Reshaping a minibinder, swap by swap

The target is Type I restriction enzyme R protein N-terminal domain-containing protein.

Target sequence: MNYPASLIAIEKEIQMGELKKRFDILVYKNDHPWLLIECKEMNTPIDEVVMQQLLRYQTVVQASYLIVTNGNDTRGIGRENDQLITLNTIPVYQ

Starting binder sequence: QNPAPLPSTPDEFIDQILDALTAPYLSPEELSIQKEKMKEKVKNGGMEMFKKGLREVKEIVEKKQ

This is the structural model for those sequences.
Amino acid sequence: MNYPASLIAIEKEIQMGELKKRFDILVYKNDHPWLLIECKEMNTPIDEVVMQQLLRYQTVVQASYLIVTNGNDTRGIGRENDQLITLNTIPVYQ
Amino acid sequence: QNPAPLPSTPDEFIDQILDALTAPYLSPEELSIQKEKMKEKVKNGGMEMFKKGLREVKEIVEKKQ
């Protein structure tokens, strides 16, 4: 049986050192976290505090991409060639 | 051909995220159906309904495997 269910996890907790964080959506690729998505309510602004937290998660989680969205505003951070990048697009699953 | 910029509406977010996450597993026709269903759910119930709708899409993808 192929594993698309194991590729997309919803409301999954991840241990990041001594911290635990539940991401709303987690997508795996090749048994590695590929995309983590945090969903906020639509009227919750995506502000600097939210973005600083996302940067902190990126430094400890080795996922390729992290995205936060409230539906109206979507922002993300990725890691390509061992460098952090600001996302301009939603990454496409290959 | 050019990747679309980050979404600035819920409909754009849904289109782009379902393209990104499920397109390899769904036909173009089924993908279009799921996008429209998800848009209606989110319109009525916000981002909590997006998570529930994605759980349903996940189940559909599993049945096709």
């Amino acid at each position: 049986m192929n594993y698309p269910a194991s590729l997309i996890a919803i409301e999954k907790e991840i241990q990041m050192g001594e911290l635990k964080k539940r991401f709303d959506i987690l997508v795996y690729k090749n048994d590695h976290p590929w995309l983590l998505i945090e969903c906020k309510e639509m009227n919750t602004p995506i502000d600097e505090v939210v973005m600083q937290q996302l940067l902190r998660y990126q430094t400890v989680v080795q996922a390729s991409y992290l995205i936060v969205t409230n539906g109206n505003d979507t922002r993300g951070i990725g890691r390509e060639n061992d460098q952090l990048i600001t996302l301009n697009t939603i990454p496409v699953y290959q | 051909q050019n990747p679309a910029p980050l979404p600035s509406t819920p409909d754009e977010f849904i289109d782009q995220i379902l393209d990104a996450l499920t397109a390899p597993y769904l036909s173009p026709e089924e993908l279009s159906i799921q996008k429209e269903k998800m848009k209606e759910k989110v319109k009525n119930g916000g981002m909590e309904m997006f998570k529930k709708g994605l759980r349903e899409v996940k189940e559909i993808v599993e049945k096709k495997q």

All structures and binding effects described here are predicted, and none has been measured.

Q: What do P5N, Y25V and M47F do to the starting binder?

A: The modelled interaction gets weaker, so the start remains the working design. In binder helix 3, M47 lies against target C39, K40, M42, N70 and G71. Phenylalanine gains target T69 but loses K40 and M42, perhaps because a rigid ring fits less well. Binder V25 also abandons tyrosine's light contact with target L7 and Y93.

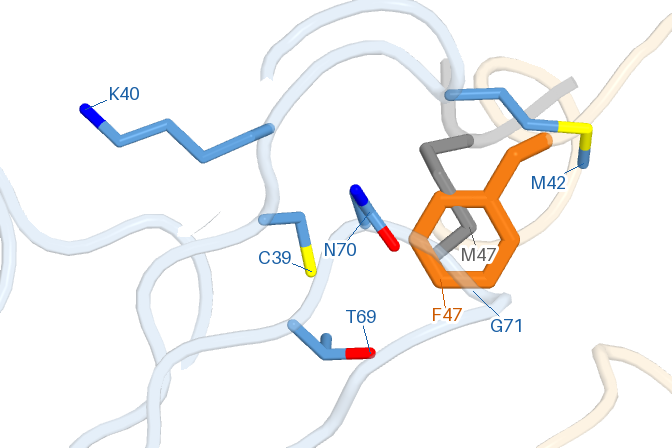
M47F near target C39, M42 and T69, with the old side chain gray, the new one orange and target residues blue. Each close-up shows one of several predicted models, with close polar atoms joined by dashes; only those that persist from model to model count as bonds in the text.

Q: How about N2P, S8K and F13L?

A: Computed binding goes up, and this mutant becomes the working design. In binder helix 1, L13 rests on target T69 as phenylalanine did. In the binder's opening loop, K8 grazes target G71 and N72, while P2 makes no lasting contact. These small differences do not explain the gain.

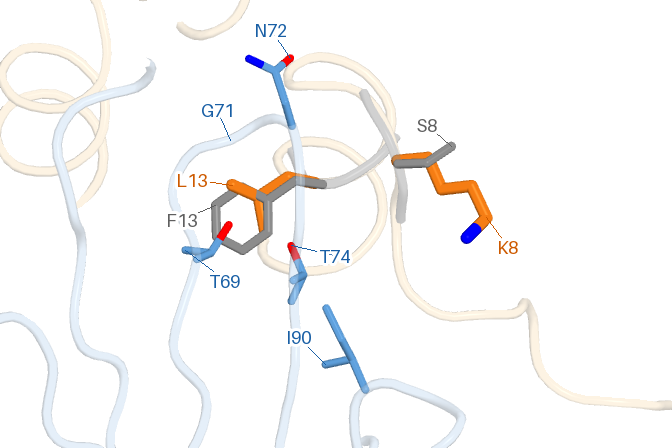
F13L and S8K beside target T69, G71 and N72.

Q: What follows from I17M, Y25F and E40V?

A: Predicted binding is about the same, and the swaps are dropped. Binder residue 17 trades target I90 for I37, and binder F25 settles more closely against target L7 and Y93. Position 40, in binder helix 2, stays off the interface.

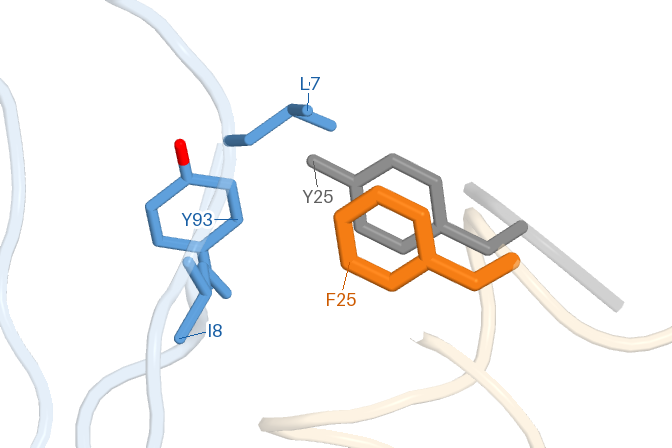
Y25F with target L7, I8 and Y93.

Q: And A4P, P24K and K52E?

A: They are predicted to stabilize the complex, and all are carried forward. Binder P24 only brushed target Y93, whereas lysine hydrogen-bonds to the backbone of target Q94. Binder P4 might stiffen its loop, and E52 has no steady partner. No single swap can take the credit.

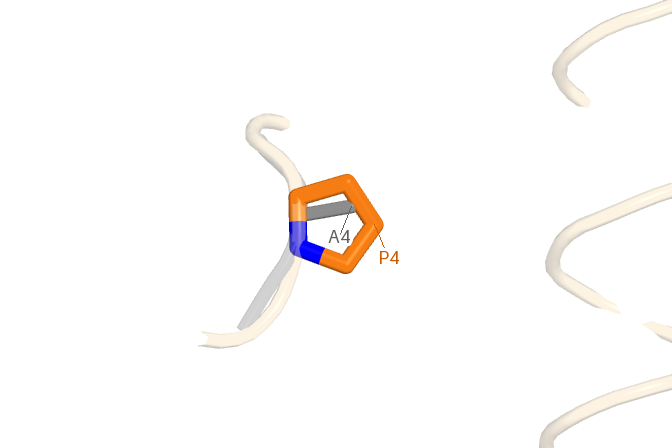
A4P, with no target residue near enough to draw.

Q: What happens with K24Q, R55Y and K58G?

A: Computed binding holds level, and the working design stays. Binder Q24 moves its hydrogen bond to the backbone of target Y93, and tyrosine takes arginine's place against target I10. Glycine gives up binder K58's hydrogen bond to the target I8 backbone, so that bond seems dispensable or compensated.

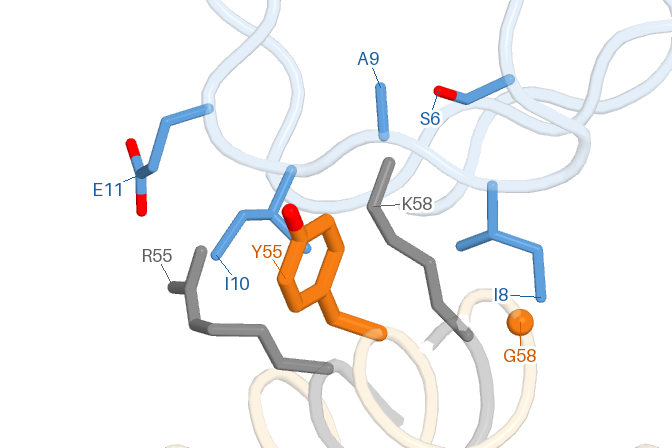
R55Y and K58G near target I8 and I10.

Q: Where do L6F, L13K and K58A lead?

A: They are predicted to impair binding severely and are discarded. The mutant cannot be placed reliably, so its contacts are unknown. Binder L6 had nestled among target T74, N88, T89 and I90, and binder L13 against target T69. Extra bulk at the former or a buried charge at the latter could be responsible.

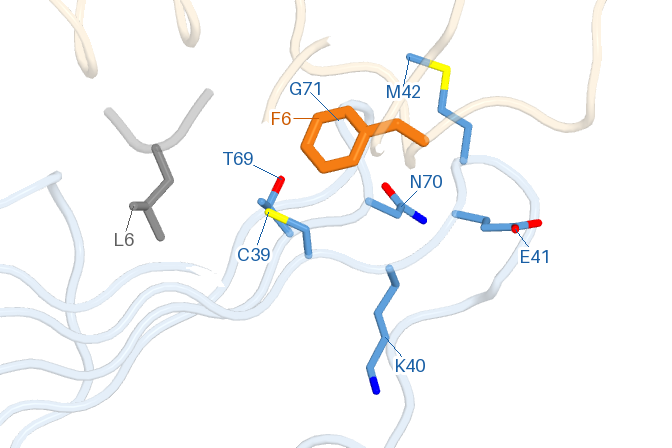
L6F, with the mutant laid onto the earlier design's pose and target C39, M42 and T69 among the residues drawn.

Q: What about Y25E, G46M and R55V?

A: The modelled interaction gets much weaker, and the mutant is set aside. Binder Y25 leaned on target L7 and Y93, and glutamate loses both, plausibly because a short, charged side chain suits that greasy patch poorly. Binder M46 finds no steady partner, while V55 still meets target I10.

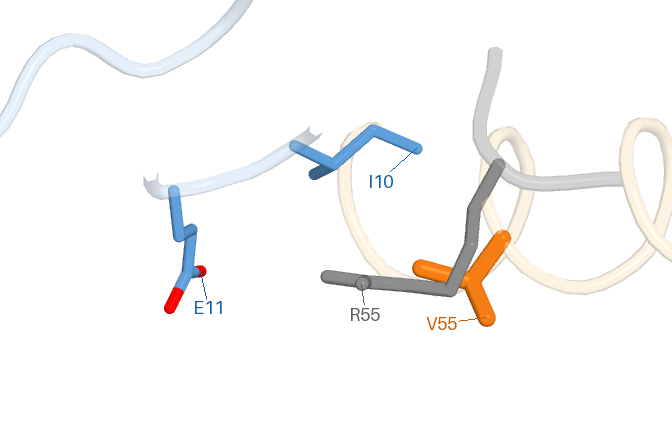
R55V beside target I10 and E11.

Q: How does the binder take L6G, K8E and M47V?

A: Computed binding falls steeply, with no dependable placement, and the working design stands. Glycine removes the leucine side chain that lay against target T74 and T89. Valine is shorter than methionine and may not span the patch around target C39, M42 and N70.

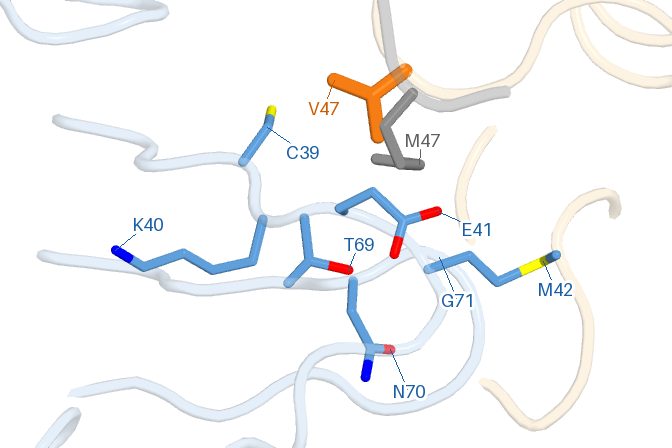
M47V with target C39, M42, N70 and G71.

Q: What comes of Y25F, M49G and V61I?

A: This mutant is predicted to improve binding and becomes the working design. Binder F25 keeps target L7 and Y93 without the hydroxyl, I61 skims target L7 as valine did, and G49 has no steady contact. Binder L21 shifts from target V27 to W34 and L35. Since Y25F also appeared in a neutral mutant, the source of the gain is unclear.

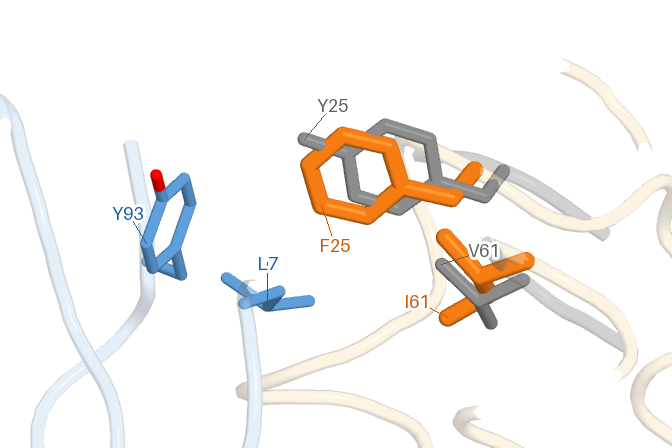
Y25F and V61I near target L7 and Y93.

Q: What do K8N, L13F and K24P do?

A: The modelled interaction hardly changes, and none is kept. Either side chain at binder position 13 covers target T69. Proline loses most of binder K24's contact with target Y93 and Q94, perhaps offset by a new hydrogen bond from the binder P4 backbone to target T89.

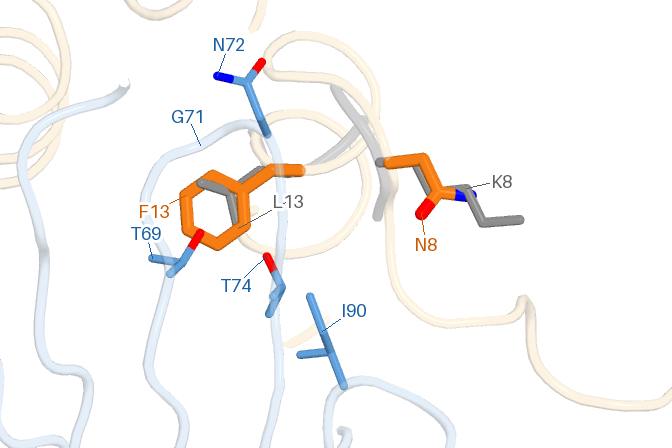
L13F and K8N beside target T69, G71 and N72.

Q: Suppose the swaps are P3S, P7N and L21Y?

A: They are predicted to destabilize the complex greatly and are dropped. Binder Y21 reaches beyond target W34 and L35 to I90, P91 and Y93. The loop replaces proline packing with hydrogen bonds to target G71, T74 and R75, and binder L6 switches its backbone pairing from target N88 to T74. This rearrangement may cost more than the new contacts repay.

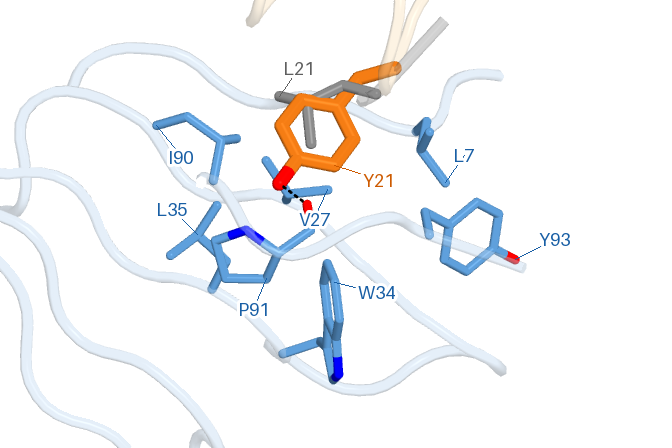
L21Y among target W34, L35, P91 and Y93.

Q: How do P4T, K8E and K24S fare?

A: Computed binding barely moves, so the working design remains. Binder S24 lets go of target Y93 and Q94, while the backbone of binder T4 bonds to target T89. K8E is tolerated here, which suggests that L6G or M47V drove the earlier collapse.

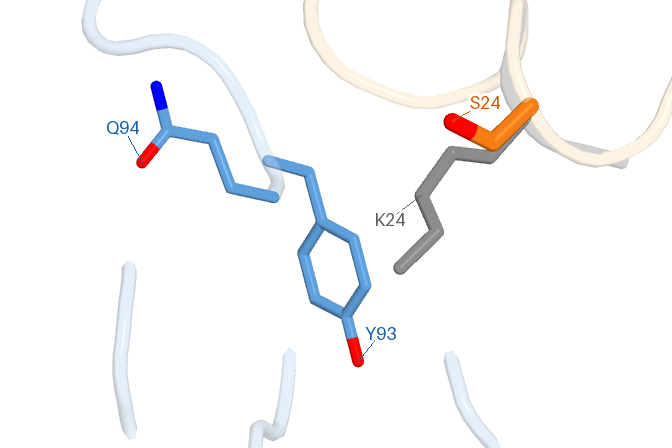
K24S with target Y93 and Q94.

Q: What is the effect of G46W, F50M and L54F?

A: Predicted stability is much the same, and the swaps are left behind. Where glycine only grazed target M42, binder W46 spreads over target C39, E41, M42 and N70. However, binder M47 loses target M42 and N70, so tryptophan may simply take over its neighbour's job. Binder residue 50 loses target C39, while F54 adds target I8.

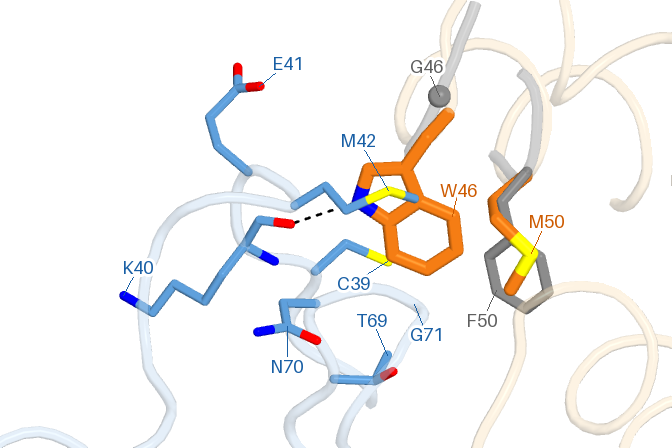
G46W and F50M near target C39, E41, M42 and N70.

Q: And L13V, K51Y and L54V?

A: Computed binding goes down sharply, and nothing is kept. Binder K51 formed salt bridges with target E11 and D24. Tyrosine still hydrogen-bonds to target D24 but cannot balance the negative charge, a likely cost. The shorter valines may contribute too, with binder residue 13 slipping from target T69 to G71.

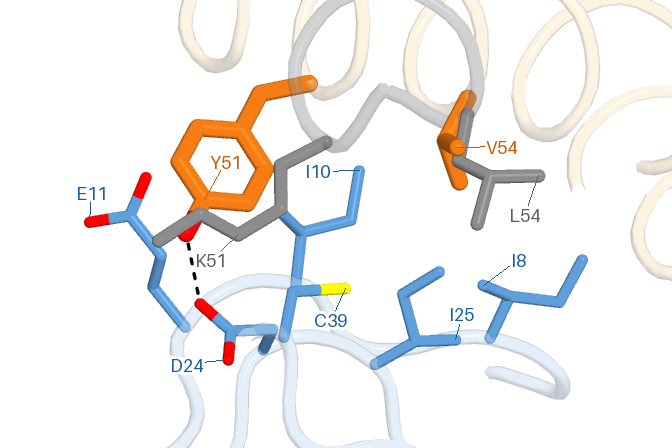
K51Y and L54V beside target I10, E11, D24 and I25.

Q: What results from L6Y, Q16N and M47R?

A: The modelled interaction becomes far weaker, leaving the working design in place. Binder Y6 adds hydrogen bonds to the backbone of target G76 and L87. Binder R47 gains a salt bridge with target E41 but leaves M42, N70 and G71. New polar bonds may be poor payment for methionine's snug fit.

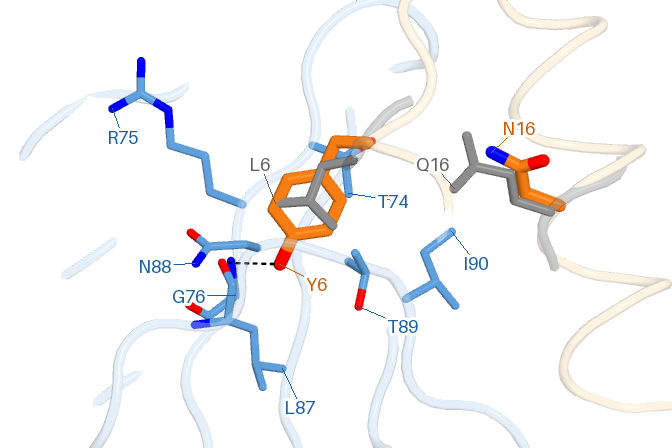
L6Y and Q16N near target T74, L87, N88 and I90.

Q: How about A20S, F25R and E48D?

A: Predicted binding is essentially unchanged, and the mutant is not adopted. Binder S20 bonds to the backbone of target P91 and Y93 but loses alanine's contact with V92. Binder R25 loses target Y93 yet keeps L7, possibly through its long aliphatic stem. Moving binder residue 48's negative charge away from target E11 brings no evident gain.

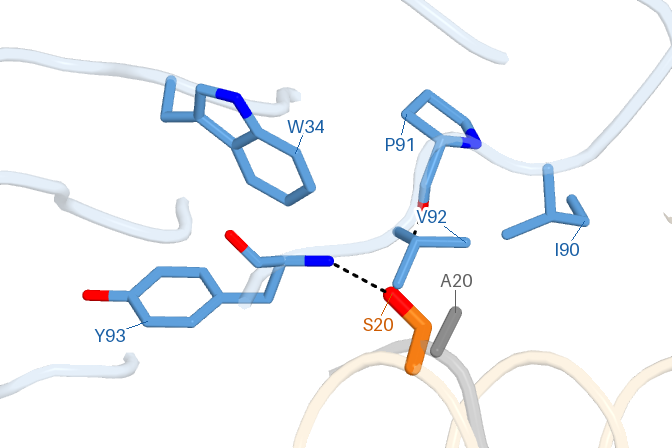
A20S with target P91, V92 and Y93.

Q: What happens with L13F, I14V and E48K?

A: Computed binding stays level, and the working design carries on. Binder F13 again meets target T69, and V14 stays off the interface. Binder K48 removes the like-charge pairing with target E11 but forms no salt bridge in its place.

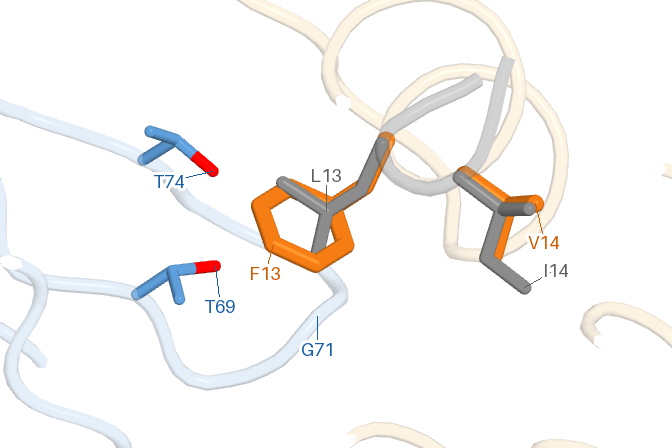
L13F and I14V beside target T69, G71 and T74.

Q: Where do L6N, Q16V and F25Y take the design?

A: They are predicted to impair binding heavily and are rejected. Binder N6 hydrogen-bonds to the target N88 backbone but loses leucine's nonpolar contacts, a plausible cause. Although binder V16 settles onto target I90, Y25 moves from target L7 and Y93 to Y3, and binder A20 loses its backbone bond with target Y93.

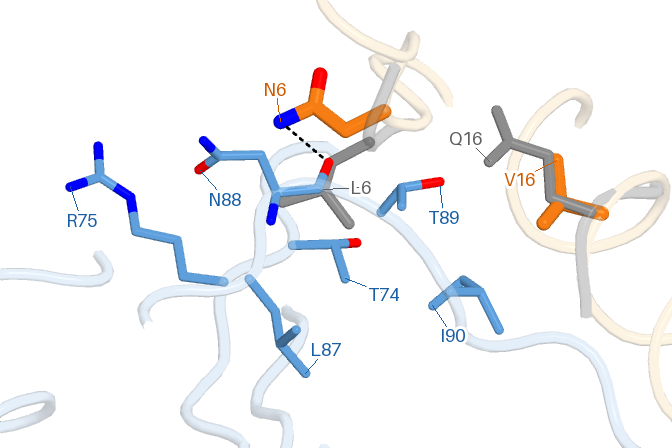
L6N and Q16V near target T74, N88 and I90.

Q: What do A20W, K24N and L54W bring?

A: Predicted stability drops a long way, and the swaps are discarded. Binder W20 reaches target W34 and L35 but forfeits alanine's backbone pairing with target Y93, and binder N24 loses its partners. Binder W54 adds target I8 and I10 to I25. The large rings may push the helices out of position.

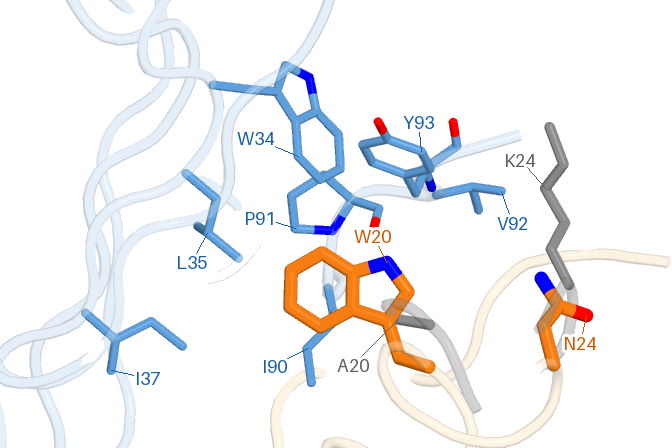
A20W and K24N among target W34, L35, P91 and Y93.

The best design carries N2P, A4P, S8K, F13L, P24K, Y25F, M49G, K52E and V61I. It is predicted to bind far better than the start, with a confidently modelled interface.

Final binder sequence: QPPPPLPKTPDELIDQILDALTAKFLSPEELSIQKEKMKEKVKNGGMEGFKEGLREVKEIIEKKQ

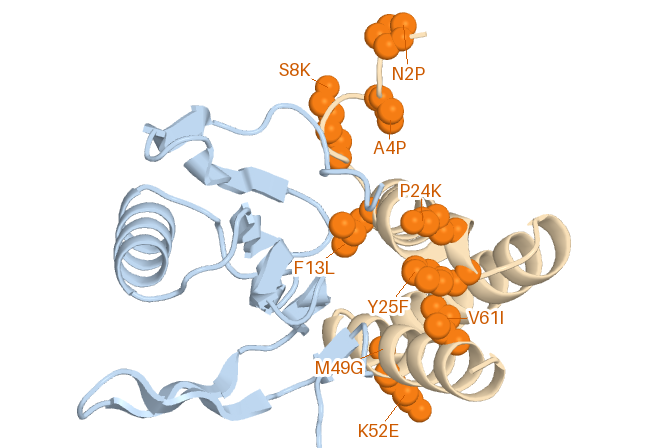
The whole final complex, with the target pale blue, the binder pale orange and side chains that differ from the start as orange spheres.

Because the swaps came in groups, what this target wants at each position is an inference. In the binder's opening loop, the predictions favor leucine at 6, backbone-paired with target N88, and prolines at 3 and 7. In helix 1 they favor leucine or phenylalanine at 13 against target T69, a small residue at 20 bonded to target Y93, leucine at 21, and a side chain at 25, such as phenylalanine, that reaches target L7. In helix 3 they favor methionine at 47 beside target C39 and M42, lysine at 51 for target E11 and D24, and sizeable nonpolar residues at 50 and 54 against target I25.

Binder positions 8, 24 and 48 appear more forgiving. The predictions argue against replacing binder L6, M47 or K51, and against lysine or valine at 13, tryptophan at 20 and glutamate at 25. Extra contacts from a bigger side chain are no assurance of better computed binding.